Interviewer: How does the starting design, a nanobody, sit on its target, an acetyltransferase from a Verrucomicrobiota bacterium?

The target, possibly one domain of the protein: MLCPGISISVDITIGDFSMIGPNTTIGHDVSIGEWNTLCAQCDLTGHVVVGDSVFMGSRVSVIPSKKIGNKSIVGAGALVVSNVPEGCTVAGNPARVI

The nanobody, numbered sequentially along its chain: QVQLQESGGGLVQAGGSLRLSCAASGQFSSRLQGGWFRQAPGKEREFVALIVIVFDSTYYADSVQGRFTISRDNAETTVYLQMNSLKPEDTAVYYCAAKVILAGRLPTVDVYWGQGTQVTVSS

In silico complex, binder last:
């Protein structure tokens, strides 16, 4: 289920019941699991893997090839430069577990 | 823990209406999504309706579009399914689902399911 203004590249997978907010950019070979909520204006670059049941605030940027663990929370405006462990909350630029 | 309890099911004649409720209780800070699913005997569980609270938007399966309406109360503890113009094909056990942010020092996100409520539509 996708909102207006979303840009999607090639070889993308998005699981059921994942909600992607407007103006989010999804790079090539990105995999997004089920039941995710990605808010507006996020940037998921190439080969990013988003697990299941993730909440991602507005204006999050994820550098290539990083994995966002199941049930994690990524704070609005975060720049994710490292994998996010399952069940963790990360925030900031660069994002850190808080 | 979070618990979901469905109510409002029952027996109704074709063309009739029912309103299902799904009350959430437990240790959660916010509800992100609410949903209704159904399972008829011998079939897989199927999507019926979804409300995405953060986007204030609703989505429906094609088979129920225009007949069913999903809604929520202002406190976001209860999600409803208004079912109008019911057909025998709507007969199923209806389950609610909720995606929530769990309360606590290290909050996480999870999806919970109710126990189900039977809806039977006779011809």
């Amino acid at each position: 289920m996708l909102c207006p203004g979303i840009s999607i590249s090639v070889d993308i997978t998005i699981g059921d019941f994942s909600m992607i907010g407007p103006n989010t950019t999804i790079g090539h070979d990105v995999s997004i699991g089920e039941w995710n909520t990605l808010c507006a204006q996020c940037d998921l670059t190439g080969h990013v893997v988003v697990g299941d049941s993730v909440f991602m605030g507005s204006r999050v940027s994820v550098i290539p090839s990083k994995k966002i663990g199941n049930k994690s929370i990524v704070g609005a405006g975060a720049l994710v430069v490292s994998n996010v462990p399952e069940g963790c909350t990360v925030a900031g630029n660069p994002a850190r577990v808080i | 823990q979070v618990q979901l309890q469905e109510s409002g099911g029952g027996l109704v004649q074709a063309g009739g209406s029912l309103r299902l409720s799904c009350a959430a209780s437990g240790q959660f800070s916010s509800r992100l999504q609410g949903g209704w699913f159904r399972q008829a005997p011998g079939k897989e569980r199927e999507f019926v309706a979804l409300i995405v609270i953060v986007f204030d938007s609703t989505y429906y399966a094609d088979s129920v579009q225009g007949r069913f309406t999903i809604s929520r109360d202002n406190a976001e503890t209860t999600v409803y399914l208004q079912m109008n113009s019911l057909k025998p094909e709507d007969t199923a056990v209806y389950y609610c689902a909720a995606k929530v942010i769990l309360a606590g020092r290290l909050p996480t996100v999870d999806v919970y399911w109710g126990q189900g409520t039977q809806v039977t539509v006779s011809s």

Designer: Every structure and binding outcome here is a prediction, with no measurements behind it. The binder surrounds target Trp35 with Gln33, Phe37, Leu50, Ala97, Lys99, Val111 and Trp113. Its CDR2 loop covers target Met19, framework aromatics meet target Phe17, and CDR3 runs alongside target Lys71.

Interviewer: What happens with Lys99→His in CDR3?

Designer: The lysine lies against target Trp35 and Ser53, hydrogen bonding to Thr37 and the backbones of Trp35 and Val54. Computed binding goes up, making this the current lead. Histidine keeps the Trp35 backbone bond, adds a bond to Ser53 and touches Asn36, while binder Ile101 reaches target Phe55. A compact ring may fit this polar spot better than a flexible, charged chain.

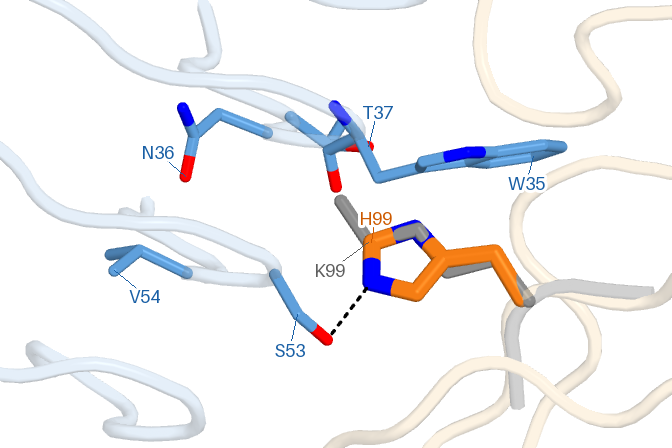
Lys99→His, with the old side chain gray, the new one orange, and target Trp35, Asn36, Thr37, Ser53 and Val54 blue. Here and below, any dashes link polar atoms that lie close in one sampled model; some don't hold up in repeat predictions, and the text doesn't count them.

Interviewer: And Gln33→Lys/His99→Arg?

Designer: Both original residues touch target Trp35, and the glutamine hydrogen bonds to target Thr37 and the Phe17 backbone. This design ranks far worse than the current lead. It has no reliable placement; two long, positive side chains may disrupt the hydrogen bonds, though their effects cannot be separated.

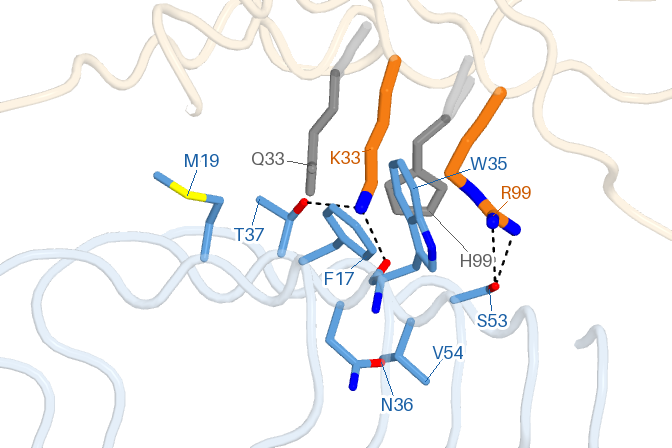
Gln33→Lys/His99→Arg near target Phe17, Trp35, Thr37 and Ser53.

Interviewer: What about Tyr59→Lys/Ile101→Thr?

Designer: The tyrosine touches target Met1, and the isoleucine target Phe55. Predicted binding is much weaker, and the binder's position becomes uncertain. Lost hydrophobic contact at either site could be responsible.

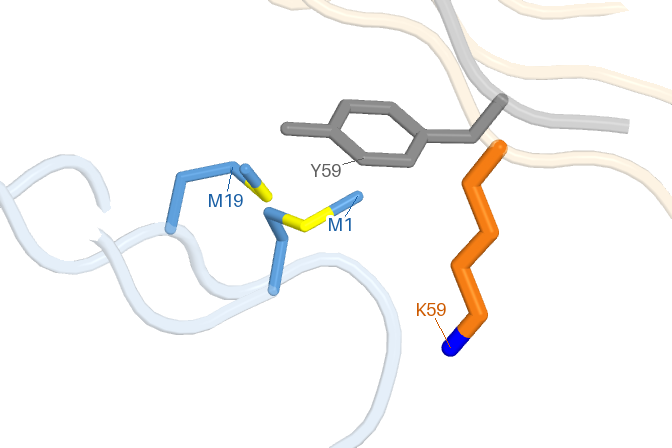
Tyr59→Lys beside target Met1 and Met19.

Interviewer: How does Leu50→Ser/Phe55→Ala fare in CDR2?

Designer: Binder Leu50 rests against target Met19 and Trp35, while the binder's own Phe55 covers target Cys3, Met19, Ile20, Gly21 and Cys39. The pair is computed to be strongly unfavorable. No dependable arrangement emerges, plausibly because shrinking both side chains removes much of the nonpolar surface around Met19.

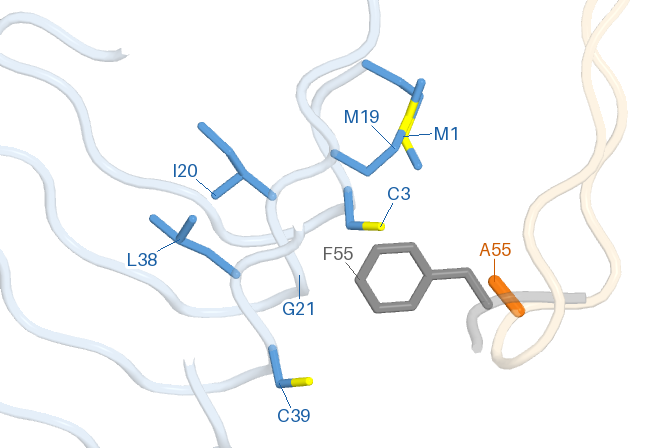
Phe55→Ala, overlaid on the earlier design's pose, near target Met19, Ile20, Gly21 and Cys39.

Interviewer: What does Asp110→His do?

Designer: The aspartate forms a salt bridge with target Lys71. Computed binding goes down. The new contacts are uncertain, but a mostly neutral histidine would probably forfeit that charge pairing.

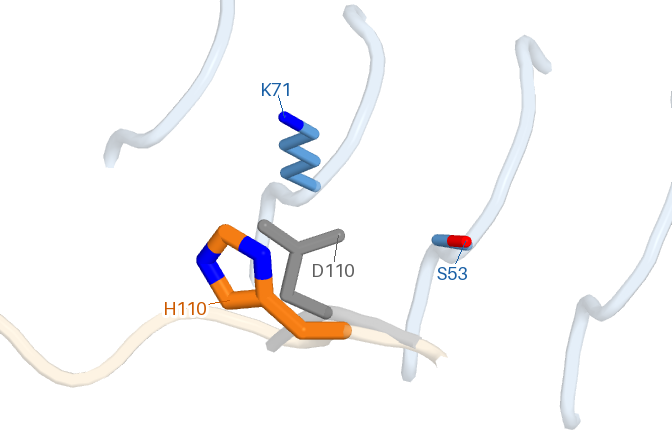
Asp110→His beside target Ser53 and Lys71.

Interviewer: And Tyr59→Glu?

Designer: The tyrosine's partner is target Met1. Predicted binding is essentially unchanged, so the current lead stays. Glutamate still touches Met1, as binder Ser57 now does, and binder Val54 meets target Thr37. The aromatic ring seems dispensable.

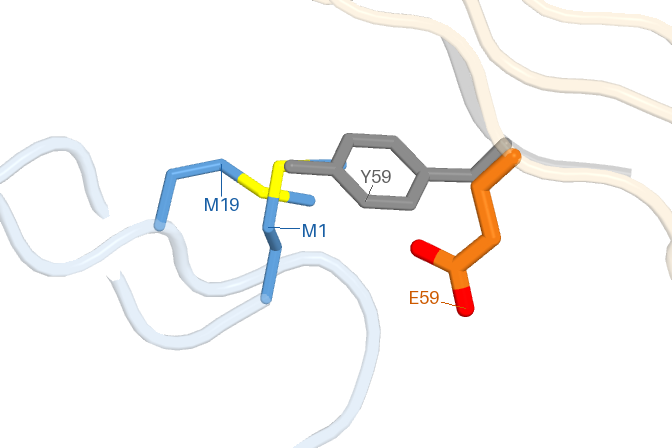
Tyr59→Glu with target Met1 and Met19.

Interviewer: What comes of Gln33→Asn/Leu50→Trp?

Designer: The glutamine bonds to target Phe17 and Thr37, the leucine contacts target Met19, and both flank Trp35. The design ranks far worse, with no trustworthy binding geometry. Asparagine may be too short for those bonds, tryptophan may crowd its neighbors, or both.

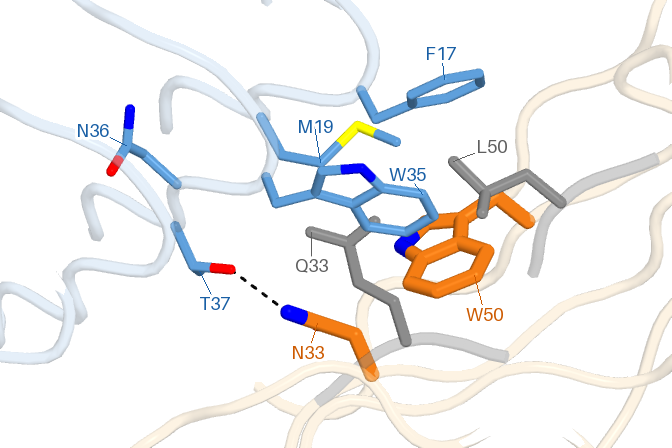
Gln33→Asn/Leu50→Trp among target Phe17, Met19, Trp35 and Thr37.

Interviewer: And Leu32→Asn/Phe55→Ile?

Designer: Binder Leu32, in CDR1, leans on target Phe55, while binder Phe55 covers the patch around target Gly21. Predicted binding is weaker, and the docking is unresolved. A polar replacement at one site and a lost ring at the other could each loosen hydrophobic packing.

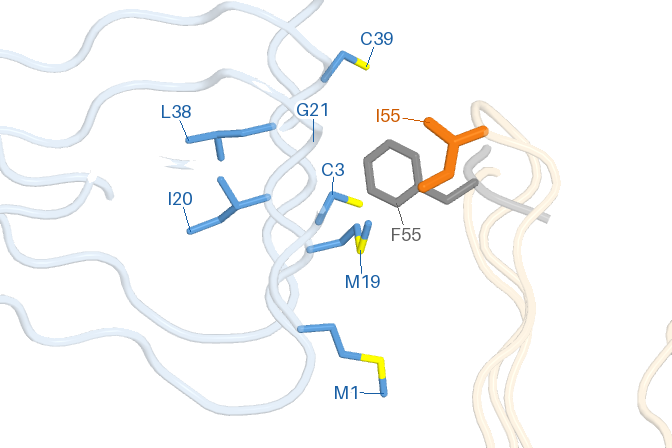
Phe55→Ile near target Cys3, Met19, Gly21 and Cys39.

Interviewer: What about the binder's Val54→Leu?

Designer: The valine only grazes target Thr37 and Cys39. This design ranks about level with the current lead and is not kept. Leucine makes the same faint contacts, suggesting that the extra carbon finds little to bury itself against.

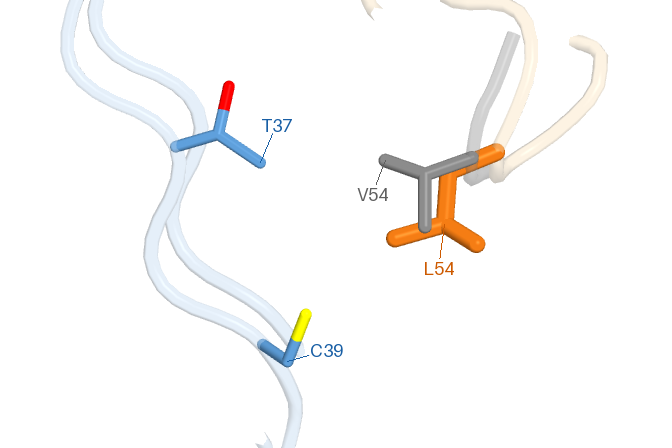
Val54→Leu beside target Thr37 and Cys39.

Interviewer: How does Tyr59→Ile compare?

Designer: Again the starting contact is target Met1. Computed binding holds steady, and tyrosine stays. Isoleucine reaches both Met1 and Met19, but other contacts come and go, with binder Ala97 leaving target Trp35. The gains and losses may cancel.

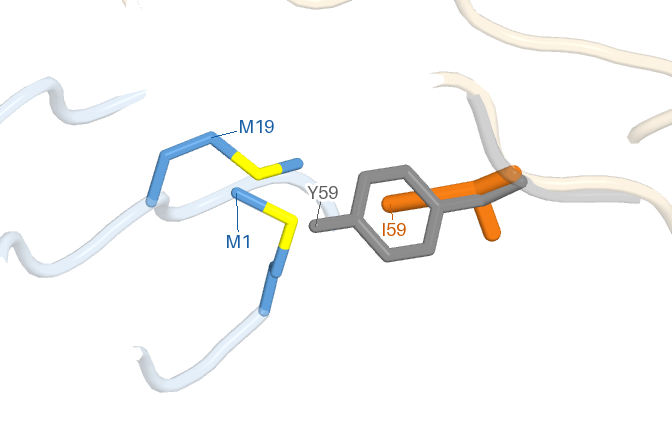
Tyr59→Ile next to target Met1 and Met19.

Interviewer: What happens with Thr108→Ile/Val111→Asn?

Designer: The threonine hydrogen bonds to the backbone of target Lys71, and the valine sits against target Trp35. This is a much poorer predicted binder, whose placement is unclear. Isoleucine lacks the bonding hydroxyl, and asparagine puts a polar group beside an aromatic ring; either could matter.

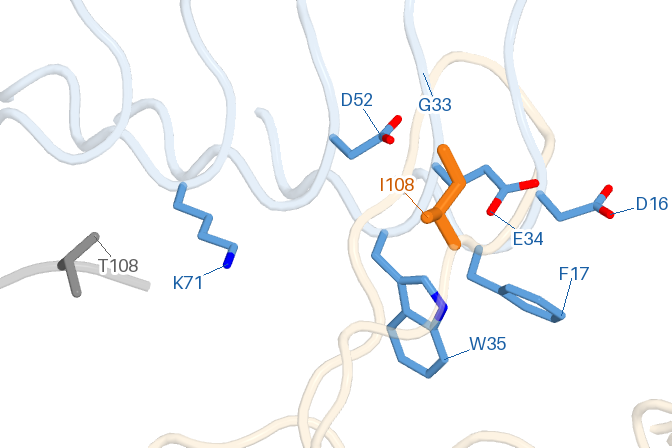
Thr108→Ile, overlaid on the earlier design's pose, with target Glu34, Trp35, Asp52 and Lys71.

Interviewer: And Tyr59→Trp?

Designer: The tyrosine contacts just target Met1. The ranking hardly moves, leaving the current lead in place. Tryptophan touches the same methionine, so its larger ring apparently adds nothing useful.

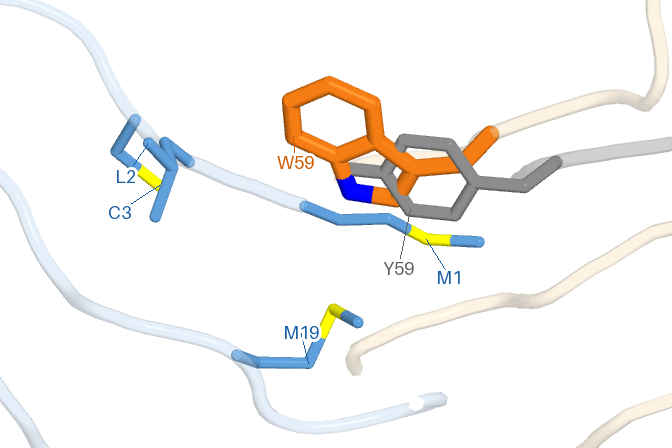
Tyr59→Trp near target Met1, Leu2, Cys3 and Met19.

Interviewer: What does Leu32→Gln do?

Designer: The leucine lies against target Phe55. The edit is computed to be unfavorable. The complex cannot be modelled with confidence, but a polar amide is probably a poorer partner for that ring than a hydrocarbon.

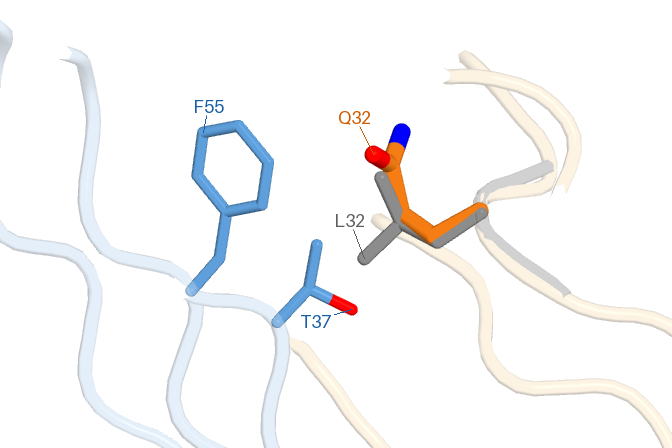
Leu32→Gln beside target Thr37 and Phe55.

Interviewer: And Asp110→Glu?

Designer: The aspartate touches target Lys71 and pairs with its charge. Predicted binding is much stronger, and this becomes the current lead. Glutamate retains the salt bridge, binder Val109 regains a backbone-to-backbone bond with Lys71, and binder Pro107 meets target Ile73. Some contacts go, including the bond from binder Gln33 to target Thr37. The extra methylene may let the charges pair while the loop settles more comfortably.

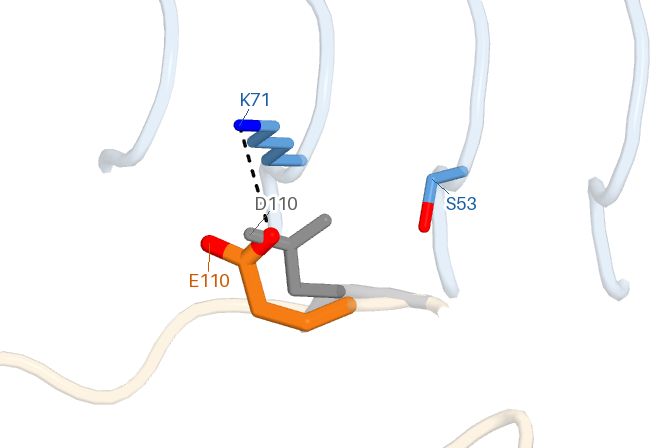
Asp110→Glu with target Ser53 and Lys71.

Interviewer: What about Pro107→Phe?

Designer: The proline now rests on target Ile73. Computed binding goes down sharply. Phenylalanine only brushes target Ile73, Gly87 and Thr89, although binder Gln33 recovers its bond to target Thr37. Proline's small, rigid ring may hold a loop shape that phenylalanine cannot.

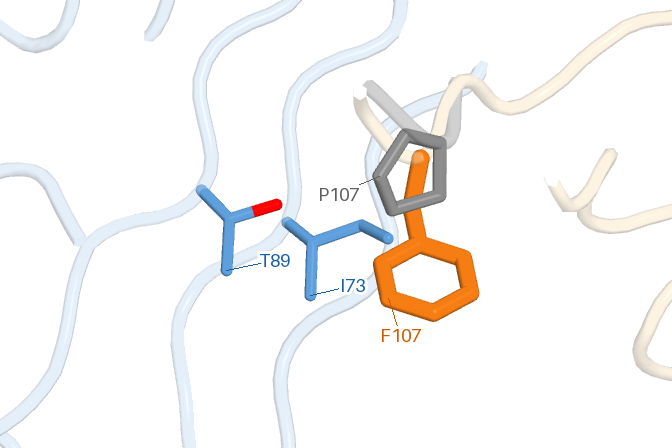
Pro107→Phe near target Ile73 and Thr89.

Interviewer: How does Arg31→Ile/Val109→Ala fare?

Designer: The arginine has no consistent target partner. The valine touches target Ser53, Lys71 and Ile73, and its backbone bonds to the first two. The design ranks better, so both edits enter the current lead. Ile31 also lacks a lasting contact, and Ala109 keeps only the Lys71 backbone bond. Elsewhere, binder Gln33 gains bonds to target Asn36 and Thr37, and binder Leu32 reaches Thr37, while binder His99 loses a bond to target Ser53 and binder Pro107 leaves Ile73. The loops may reseat favorably, but neither edit can take the credit alone.

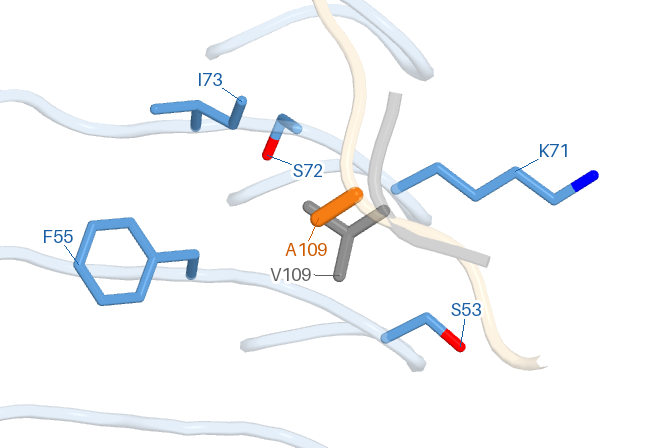
Val109→Ala among target Ser53, Lys71 and Ile73.

Interviewer: And Gln33→Arg/Val54→Ser?

Designer: The glutamine lies against target Trp35 and bonds to Phe17, Asn36 and Thr37; the valine skims target Thr37 and Cys39. This is a poorer predicted binder. Arginine preserves those bonds and reaches target Met19, while serine makes no stable contact. However, binder Leu50 loses target Met19 and Trp35, and binder Phe55 loses target Ile20. Arginine may displace useful packing, though serine could contribute too.

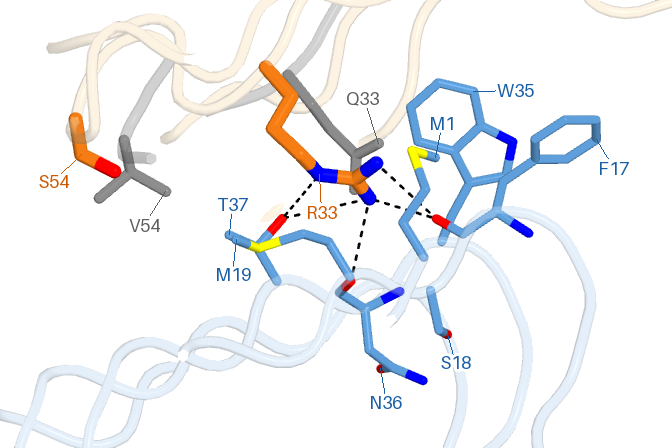
Gln33→Arg/Val54→Ser near target Phe17, Met19, Trp35, Asn36 and Thr37.

Interviewer: What happens with Leu32→Trp?

Designer: The leucine contacts target Thr37 and Phe55. Predicted binding is far weaker, with no well-defined way of docking. The indole is probably too bulky for this space.

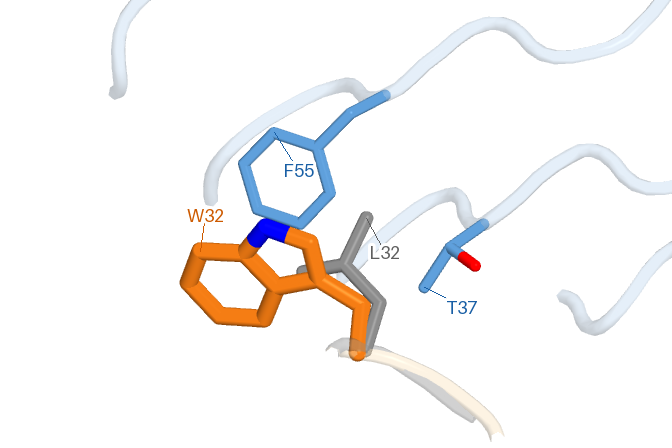
Leu32→Trp beside target Thr37 and Phe55.

Interviewer: Which design comes out best overall?

Designer: The one carrying Arg31→Ile/Lys99→His/Val109→Ala/Asp110→Glu. It ranks far better than the start, and its interface is confidently predicted.

Its sequence: QVQLQESGGGLVQAGGSLRLSCAASGQFSSILQGGWFRQAPGKEREFVALIVIVFDSTYYADSVQGRFTISRDNAETTVYLQMNSLKPEDTAVYYCAAHVILAGRLPTAEVYWGQGTQVTVSS

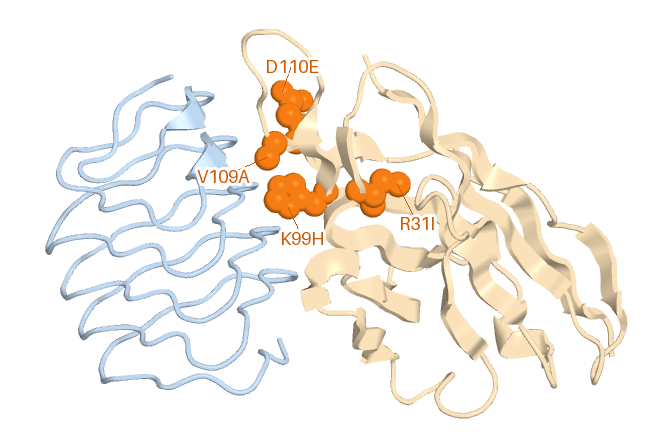
The whole final complex, with the target pale blue, the binder pale orange, and side chains that differ from the start as orange spheres.

Interviewer: So what does this target want from a binder?

Designer: The predictions favor a hydrogen-bonding center with hydrophobic surroundings. Binder Gln33 and His99 supply the bonds around target Trp35 and Thr37. Binder Phe37, Phe47, Leu50, Val52, Phe55, Ala97 and Val111 cover target Phe17, Met19 and Trp35, though no edit isolates their individual contributions. Target Phe55 meets binder Ile101 and Leu32, and position 32 appears to need a medium-sized nonpolar side chain.

Along CDR3, the predictions favor proline at 107, a backbone bond from 109 to target Lys71, and an acid at 110, preferably glutamate. In the final model, that glutamate touches Lys71 without a clear salt bridge. Isoleucine at 31 and alanine at 109 are supported only as a pair. Binder position 59 accepts glutamate, isoleucine or tryptophan, and 54 accepts leucine, all without gain.

The predictions argue against glutamine or tryptophan at 32, phenylalanine at 107 and histidine at 110. They also disfavor the combinations that replace Gln33 or trade the binder's hydrophobic contacts for smaller or more polar side chains.